Side-chain swaps in a nanobody against a carrier domain-containing protein

The target is a carrier domain-containing protein from Actinomycetes, or possibly one domain of it.

Target sequence: MSDRAGRTGDALRETVRDLVARQLPDAVGTDLTPDLPLREAGLNSLGTVATLVAIENEFGLSLPDELMTPETFHSIRTLAAALASVVDAGRDVTGAARGEDAVA

Starting nanobody, numbered sequentially along the chain: EVQLLESGGGEVQPGGSLRLSCAASGFTGGMGEASWYRQAPGKQREWVSTIGLIFRPQYAESVKGRFTISRDNAKNTLYLQMSSLRAEDTAVYYCAAEFIDRSTNKEYHYWGQGTLVTVKP

A model of the two together, with the target as the first chain:
């Protein structure tokens, strides 16, 4: 639990929410509830790319290609769930991508 | 003055192949998310496939394994490679694309005029 206390549960979702909100500069205090479709909140294709970059930097990971789908980026909840699955898989590492500064 | 222009439609026998193109012009930023739709006579327009900037291509179940969407960012062109065509694939095919003005963060959506694909019975 050294860094990133936000890697599980509600804390993870809140971290993801904050990262998404950064990509919505005029989002305008929109309540980014966990199930709100991010496209309805104004997250366009470029914002989605920027969100991915921010997440990978924050968590020190690379999202697997199989999770690069619109379903993963549908809402805060789906995005956080996908991240949780990657973090869990990282604990059973293949010997490479564990750690906060892992690069692809 | 953004325009999307489809081409590549035509007649083909069942089991045949066609490649559709959608060329974008009049926008300096490039395409964001882009999609193909189709409308058969007497039916509503239906989604066929979508390709984004980072996502794996997505396909309607009815075309999965037979159609491949791709894009050429240098040409601002979207493609649909259609294989194993069936009579039920007969439709007007439309491309639709998202364009984003980075200075205003406004998102604009454009549609092409359509290109007819006819698969003989």
């Amino acid at each position: 639990m050294s860094d990133r206390a936000g890697r599980t549960g509600d804390a993870l979702r809140e971290t993801v929410r904050d990262l998404v909100a950064r990509q919505l500069p005029d989002a305008v205090g929109t309540d980014l509830t966990p199930d709100l479709p991010l496209r309805e909140a104004g997250l366009n294709s470029l914002g989605t790319v920027a969100t991915l970059v921010a997440i990978e930097n924050e968590f020190g990971l690379s999202l697997p290609d199989e999770l690069m789908t619109p379903e993963t980026f549908h809402s805060i909840r789906t995005l956080a769930a996908a991240l949780a699955s990657v973090v869990d898989a990282g604990r059973d590492v293949t010997g490479a991508a564990r750690g906060e500064d892992a690069v692809a | 003055e953004v325009q999307l222009l489809e081409s590549g439609g035509g007649e083909v026998q069942p089991g045949g192949s066609l490649r559709l193109s959608c060329a974008a012009s009049g926008f300096t930023g490039g395409m964001g998310e882009a999609s193909w739709y189709r409308q058969a006579p007497g039916k509503q327009r239906e989604w066929v496939s979508t390709i984004g900037l980072i996502f794996r291509p997505q396909y309607a179940e009815s075309v999965k394994g037979r159609f491949t969407i791709s894009r050429d960012n240098a040409k601002n062109t979207l493609y649909l490679q259609m294989s194993s065509l069936r009579a039920e694939d007969t439709a007007v095919y439309y491309c639709a694309a998202e364009f984003i003005d980075r200075s205003t963060n406004k998102e604009y959506h454009y549609w092409g005029q359509g290109t007819l694909v006819t698969v003989k019975p």

Every structure and binding outcome here is a prediction from a modeled interface, and none is a measurement.

Problem: The binder's E98, in CDR3, forms a salt bridge with target R39 and a hydrogen bond to target S45. Does E98A leave the predicted affinity intact?

Solution: No, predicted affinity drops, and the starting design is kept. The candidate cannot be placed reliably on the target. Alanine's methyl group can make neither polar interaction, which probably explains the loss.

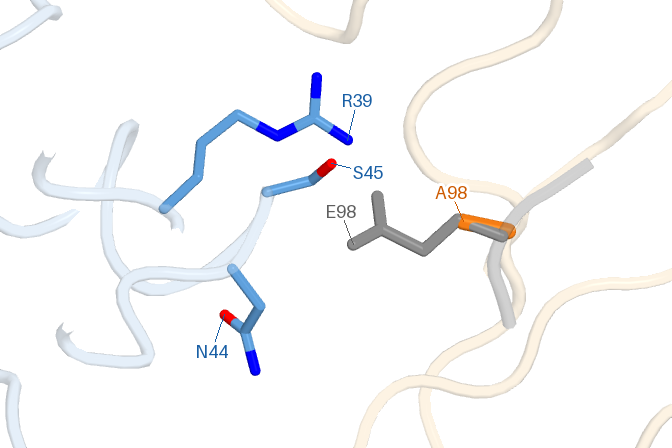
E98A beside target R39, N44 and S45, with the old side chain gray, the new one orange and target residues blue. In every panel, a dashed line is a polar contact in that particular model; only those that persist from model to model count as bonds in the text.

Problem: The binder's Q58 rests on target P70 and its R102 on target L46, while its S103 has no stable contact. Do Q58E, R102E and S103E make a better binder?

Solution: No, a worse one is predicted, and the swaps are dropped. No dependable pose emerges. Adding three acids and removing a base may be unfavorable against an already acidic target, but no single swap can be blamed.

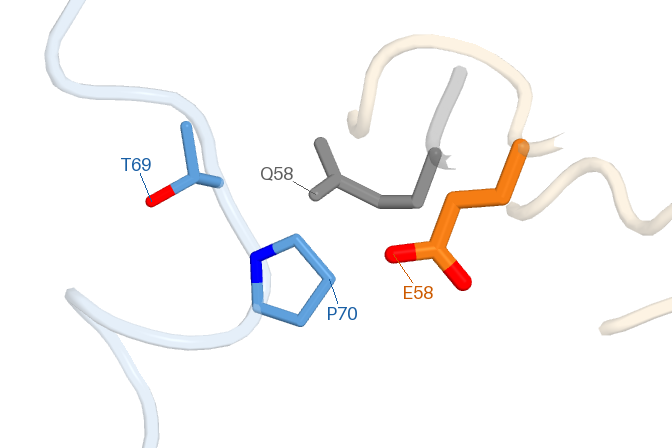
Q58E beside target T69 and P70.

Problem: In CDR2, the binder's F55 lies against target T48, M68, T69, P70 and F73. Its Q58 and R102 meet target P70 and L46, respectively. How does a candidate with F55L, Q58E and R102V compare with the starting design?

Solution: It probably outperforms it, and becomes the best design so far. L55 and E58 keep their predecessors' partners, V102 only grazes target L46, and binder R56 gains packing against target T69. Leucine may fit this largely nonpolar patch more easily than a rigid ring, though the credit belongs to the three swaps together.

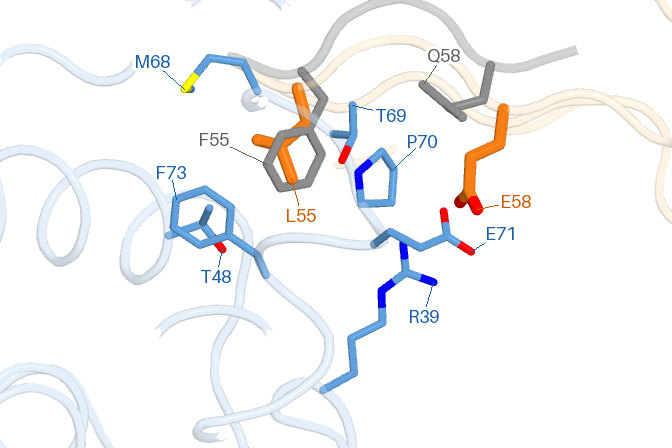
F55L and Q58E among target R39, T48, M68, T69, P70 and F73.

Problem: The binder's L53 sits against target S45 and V49, its E98 hydrogen-bonds to target S45, and its E107 now just brushes target N44. Do L53F, E98T and E107M leave the predicted affinity intact?

Solution: No, predicted affinity falls sharply, and the candidate is set aside without a trustworthy pose. The ring may crowd position 53, and threonine may be too short to replace glutamate at 98, but these effects cannot be separated.

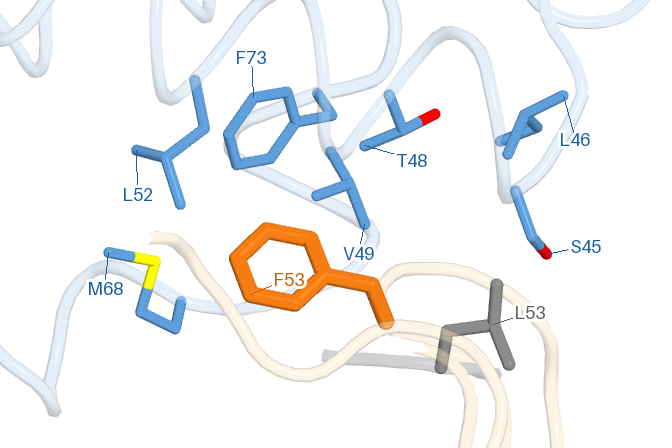
L53F near target S45, L46, T48 and V49.

Problem: The binder's E98 reaches target S45 with a hydrogen bond. Does E98S, which puts a small polar side chain there, make a better binder?

Solution: No, it is expected to bind worse, so E98 stays. S98 has no lasting contact, and binder E33 loses its backbone hydrogen bond to target S45. Together with the alanine result, this suggests that the position needs glutamate's reach or charge.

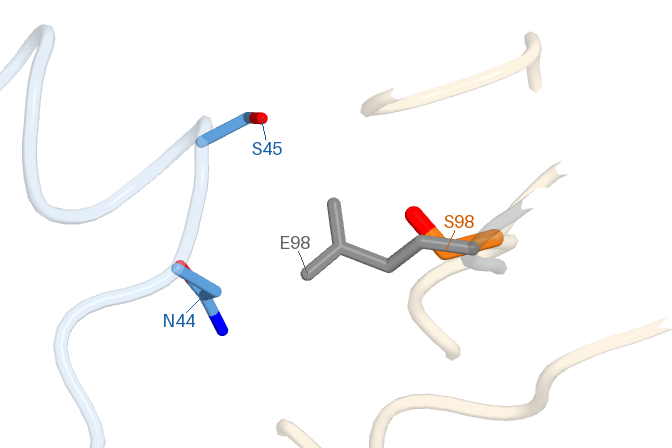
E98S beside target N44 and S45.

Problem: In CDR1, the binder's G30 has no stable contact and its G32 skims target S45. In CDR3, its V102 grazes target L46. How do G30S, G32A and V102A fare against the best design so far?

Solution: The candidate probably underperforms it and is dropped. S30 finds no partner, A32 still skims target S45, and A102 loses touch with target L46. Binder E107 gains a hydrogen bond to target N44, but binder E33 loses its backbone bond to target S45. Replacing two glycines may restrict the shapes CDR1 can adopt.

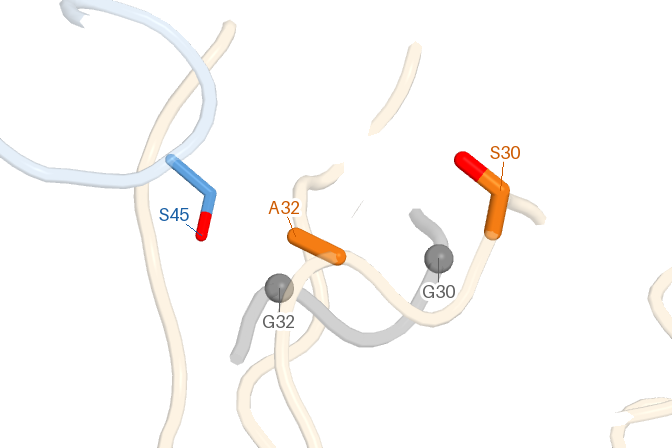
G32A and G30S with target S45.

Problem: The binder's I100, in CDR3, nestles against target N44 and L46. Does I100Y leave the predicted affinity intact?

Solution: No, computed affinity drops, and tyrosine is not kept. Y100 holds only target L46, which binder L53 now also touches. Two hydrogen bonds disappear, from binder E98 to target S45 and from binder N105 to target N44. The bulky ring probably pushes CDR3 away from these partners.

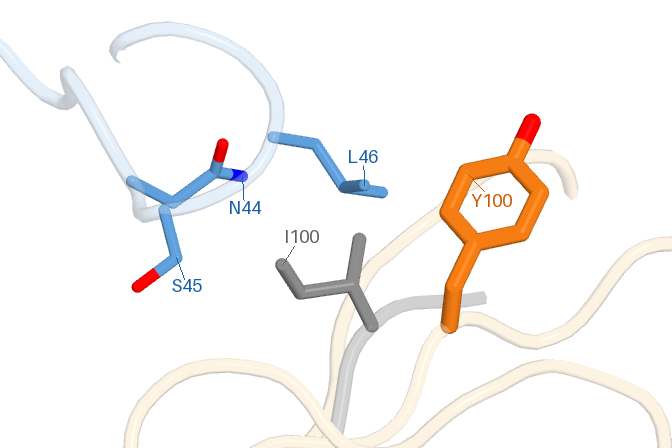
I100Y beside target N44, S45 and L46.

Problem: The binder's G32 lightly touches target S45, its I100 meets target N44 and L46, and its S103 has no regular partner. Do G32V, I100V and S103E make a better binder?

Solution: No, the prediction is a worse one, and the set is discarded. V32 makes a backbone hydrogen bond to target S45, V100 touches only target L46, and E103 remains unengaged. Binder E33 and E98 lose their hydrogen bonds to target S45, as does binder N105 to target N44. One new bond apparently cannot repay that disruption.

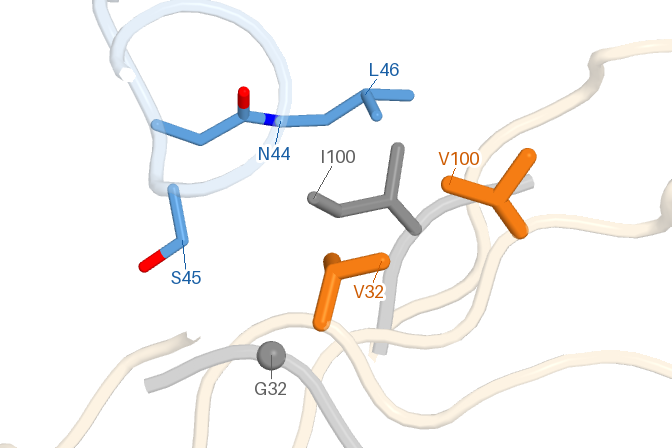
I100V and G32V around target N44, S45 and L46.

Problem: With the binder's I100 still resting on target N44 and L46, how does I100V alone compare with the best design so far?

Solution: It probably outperforms that design and takes its place. V100 keeps both contacts, binder E98 gains a hydrogen bond to the backbone of target S45, and binder E107 gains one to target N44. Valine is branched like isoleucine but one carbon smaller, which may let its polar neighbors settle closer. The previous candidate's loss therefore likely involves its other swaps.

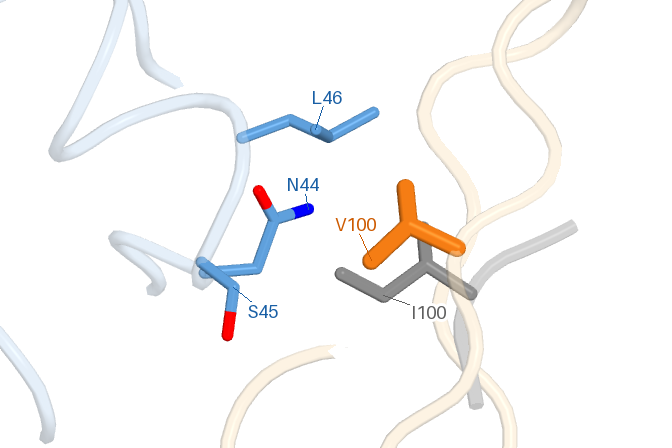
I100V beside target N44, S45 and L46.

Problem: The binder's G29, in CDR1, makes no consistent contact with the target. Does G29L leave the predicted affinity intact?

Solution: No, modeled affinity drops, so glycine stays. L29 finds no partner either, while binder E98 loses its bond to the backbone of target S45 and binder E107 stops packing against target N44. The effect seems indirect, perhaps passed along through a change in loop shape.

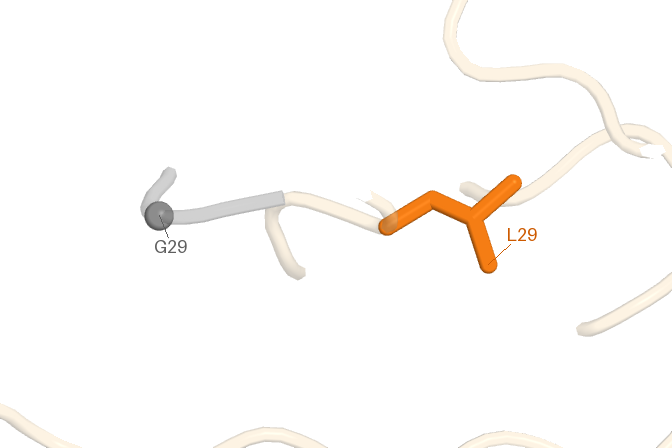
G29L, with the old binder laid onto the new pose and no target residue close enough to draw.

Problem: The binder's G32 makes only glancing contact with target S45. Does G32A on its own make a better binder?

Solution: No, a far worse one is predicted, with no reliable pose, and G32 is retained. Even a methyl group may be too much here, or the backbone may need angles that glycine adopts most easily. Either reading fits the earlier candidates carrying alanine or valine at this position.

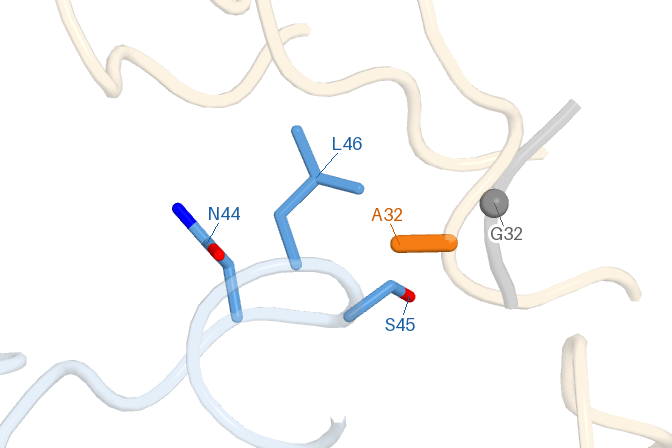
G32A laid onto the earlier design's pose, near target N44, S45 and L46.

Problem: The binder's G52, in CDR2, has no steady partner on the target. How does G52H affect the binder compared with the best design so far?

Solution: The candidate probably outperforms that design and is carried forward. H52 now lies against target P70. Aromatic rings often stack well on proline, so histidine likely adds useful packing in space that glycine leaves empty.

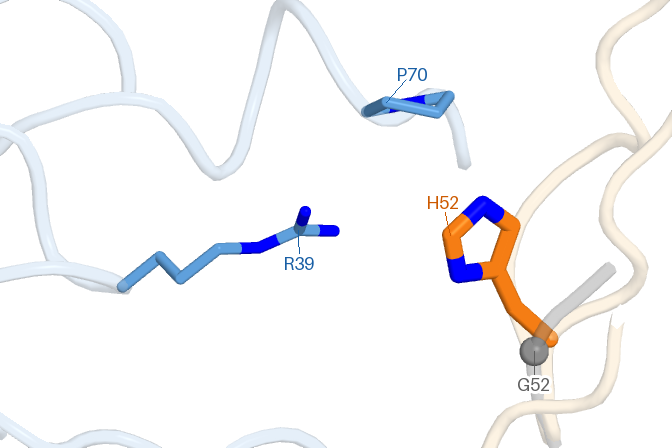
G52H beside target R39 and P70.

Problem: The binder's E33 now has a salt bridge to target R39 and a backbone hydrogen bond to target S45. Its L53 covers target S45 and V49, and its V100 covers target N44 and L46. Do E33Q, L53S and V100T leave the predicted affinity intact?

Solution: No, predicted affinity drops steeply, and none of the swaps is kept. Without a credible pose, the explanation rests on chemistry. Glutamine lacks the charge for a salt bridge, while serine and threonine put hydroxyl groups where nonpolar side chains had packed. Any of these could contribute.

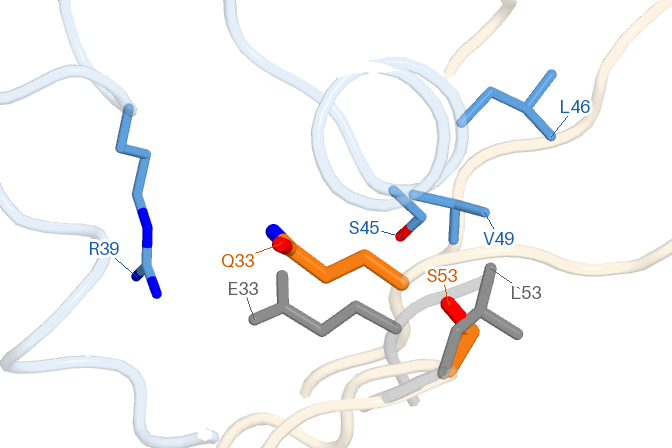
L53S and E33Q near target R39, S45, L46 and V49.

Problem: The binder's H52 leans on target P70, its I54 on target T48, V49, L52 and M68, and its V100 on target N44 and L46. Do H52Y, I54L and V100I make a better binder?

Solution: No, binding is predicted to be much worse, and the candidate is dropped. Y52 keeps target P70 and adds a hydrogen bond to target R39, and I100 adds contact with target S45. However, L54 loses target T48 and L52, and binder N105 loses its backbone hydrogen bond to target N44. Leucine's different branching may fit position 54 poorly, and V100I reverses an earlier gain.

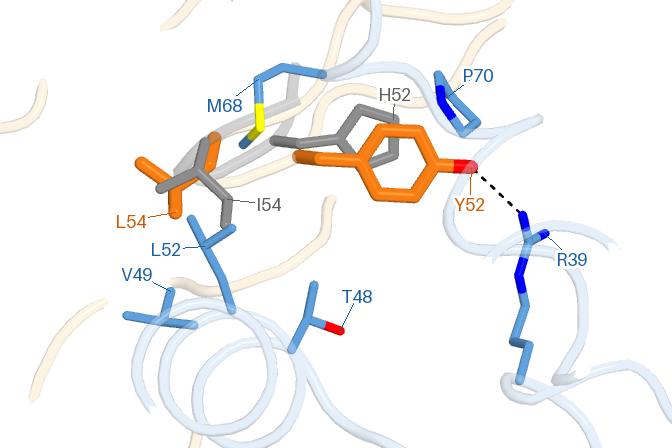
I54L and H52Y among target R39, T48, V49, L52, M68 and P70.

Problem: The binder's S103, in CDR3, has no persistent contact with the target. How does S103R compare with the best design so far?

Solution: It probably matches that design, and serine is kept. R103 makes no stable contact either, so its positive charge presumably faces solvent and adds little.

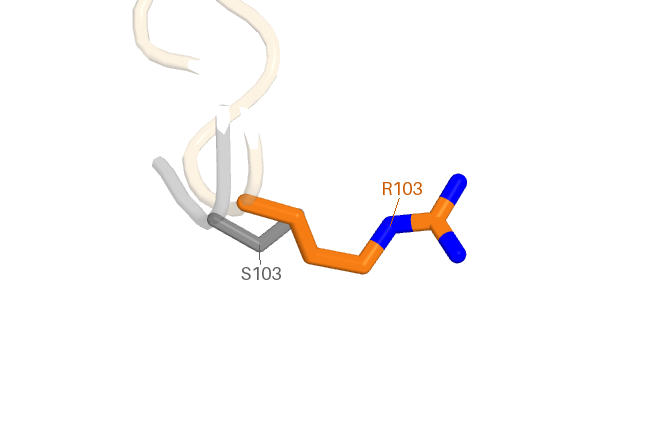
S103R, with no target residue near enough to draw.

Problem: The binder's I54 touches target T48, V49, L52 and M68, its L55 touches target M68, T69, P70 and F73, and its V100 touches target N44 and L46. Do I54S, L55F and V100L leave the predicted affinity intact?

Solution: No, expected affinity falls a long way, no convincing pose is found, and the swaps are discarded. Serine probably gives up much of the nonpolar packing at 54, and the larger residues at 55 and 100 may add crowding, though their shares are unknown.

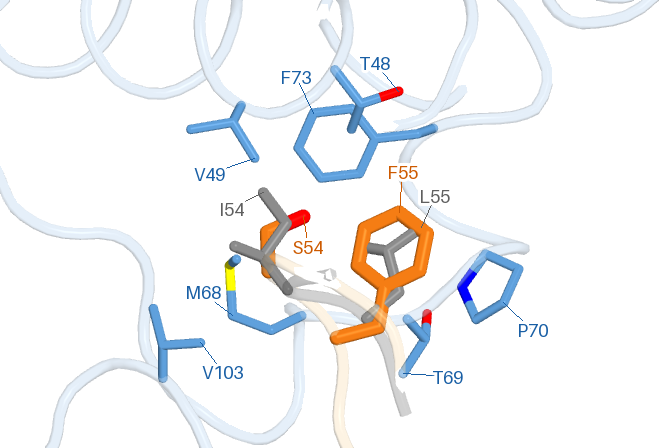
L55F and I54S near target T48, V49, M68, T69, P70 and F73.

The best design overall carries G52H, F55L, Q58E, I100V and R102V. It is predicted to bind far better than the starting nanobody, with moderate confidence in its modeled interface.

Final sequence: EVQLLESGGGEVQPGGSLRLSCAASGFTGGMGEASWYRQAPGKQREWVSTIHLILRPEYAESVKGRFTISRDNAKNTLYLQMSSLRAEDTAVYYCAAEFVDVSTNKEYHYWGQGTLVTVKP

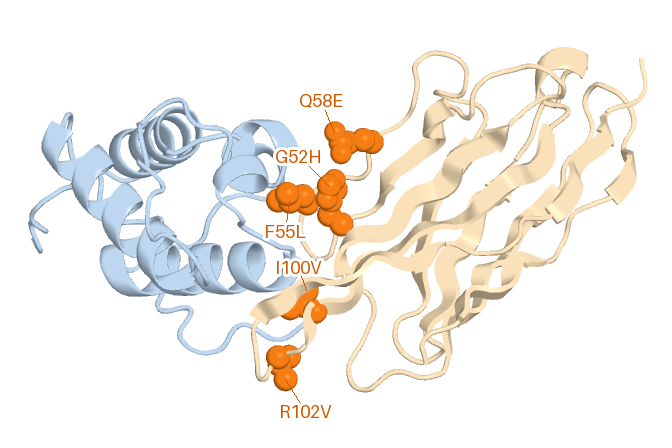
The whole final complex, with the target pale blue, the binder pale orange and the side chains that differ from the start as orange spheres.

Against this target, the predictions favor closely fitted nonpolar side chains in CDR2. Binder L53 covers target S45 and V49, binder I54 spans target T48, V49, L52 and M68, and binder L55 meets target M68, T69, P70 and F73. Histidine at binder position 52 joins E58 against target P70, while binder R56 pairs backbone to backbone with target M68. Of these side chains, only the histidine is supported by a single swap.

Around target N44, S45 and L46, the predictions favor compact packing surrounded by hydrogen bonds. On the binder, that means valine at 100, a long acidic side chain at 98 to reach target S45, and polar N105 and E107 to engage target N44. Binder V102 adds contact with target L46, and binder E33 supplies the salt bridge to target R39.

The predictions argue against shortening binder E98, enlarging V100 or replacing the CDR1 glycines at 29 and 32. More tentatively, since those swaps come in groups, they also disfavor changing L53 or I54. Arginine at binder position 103 brings no predicted benefit.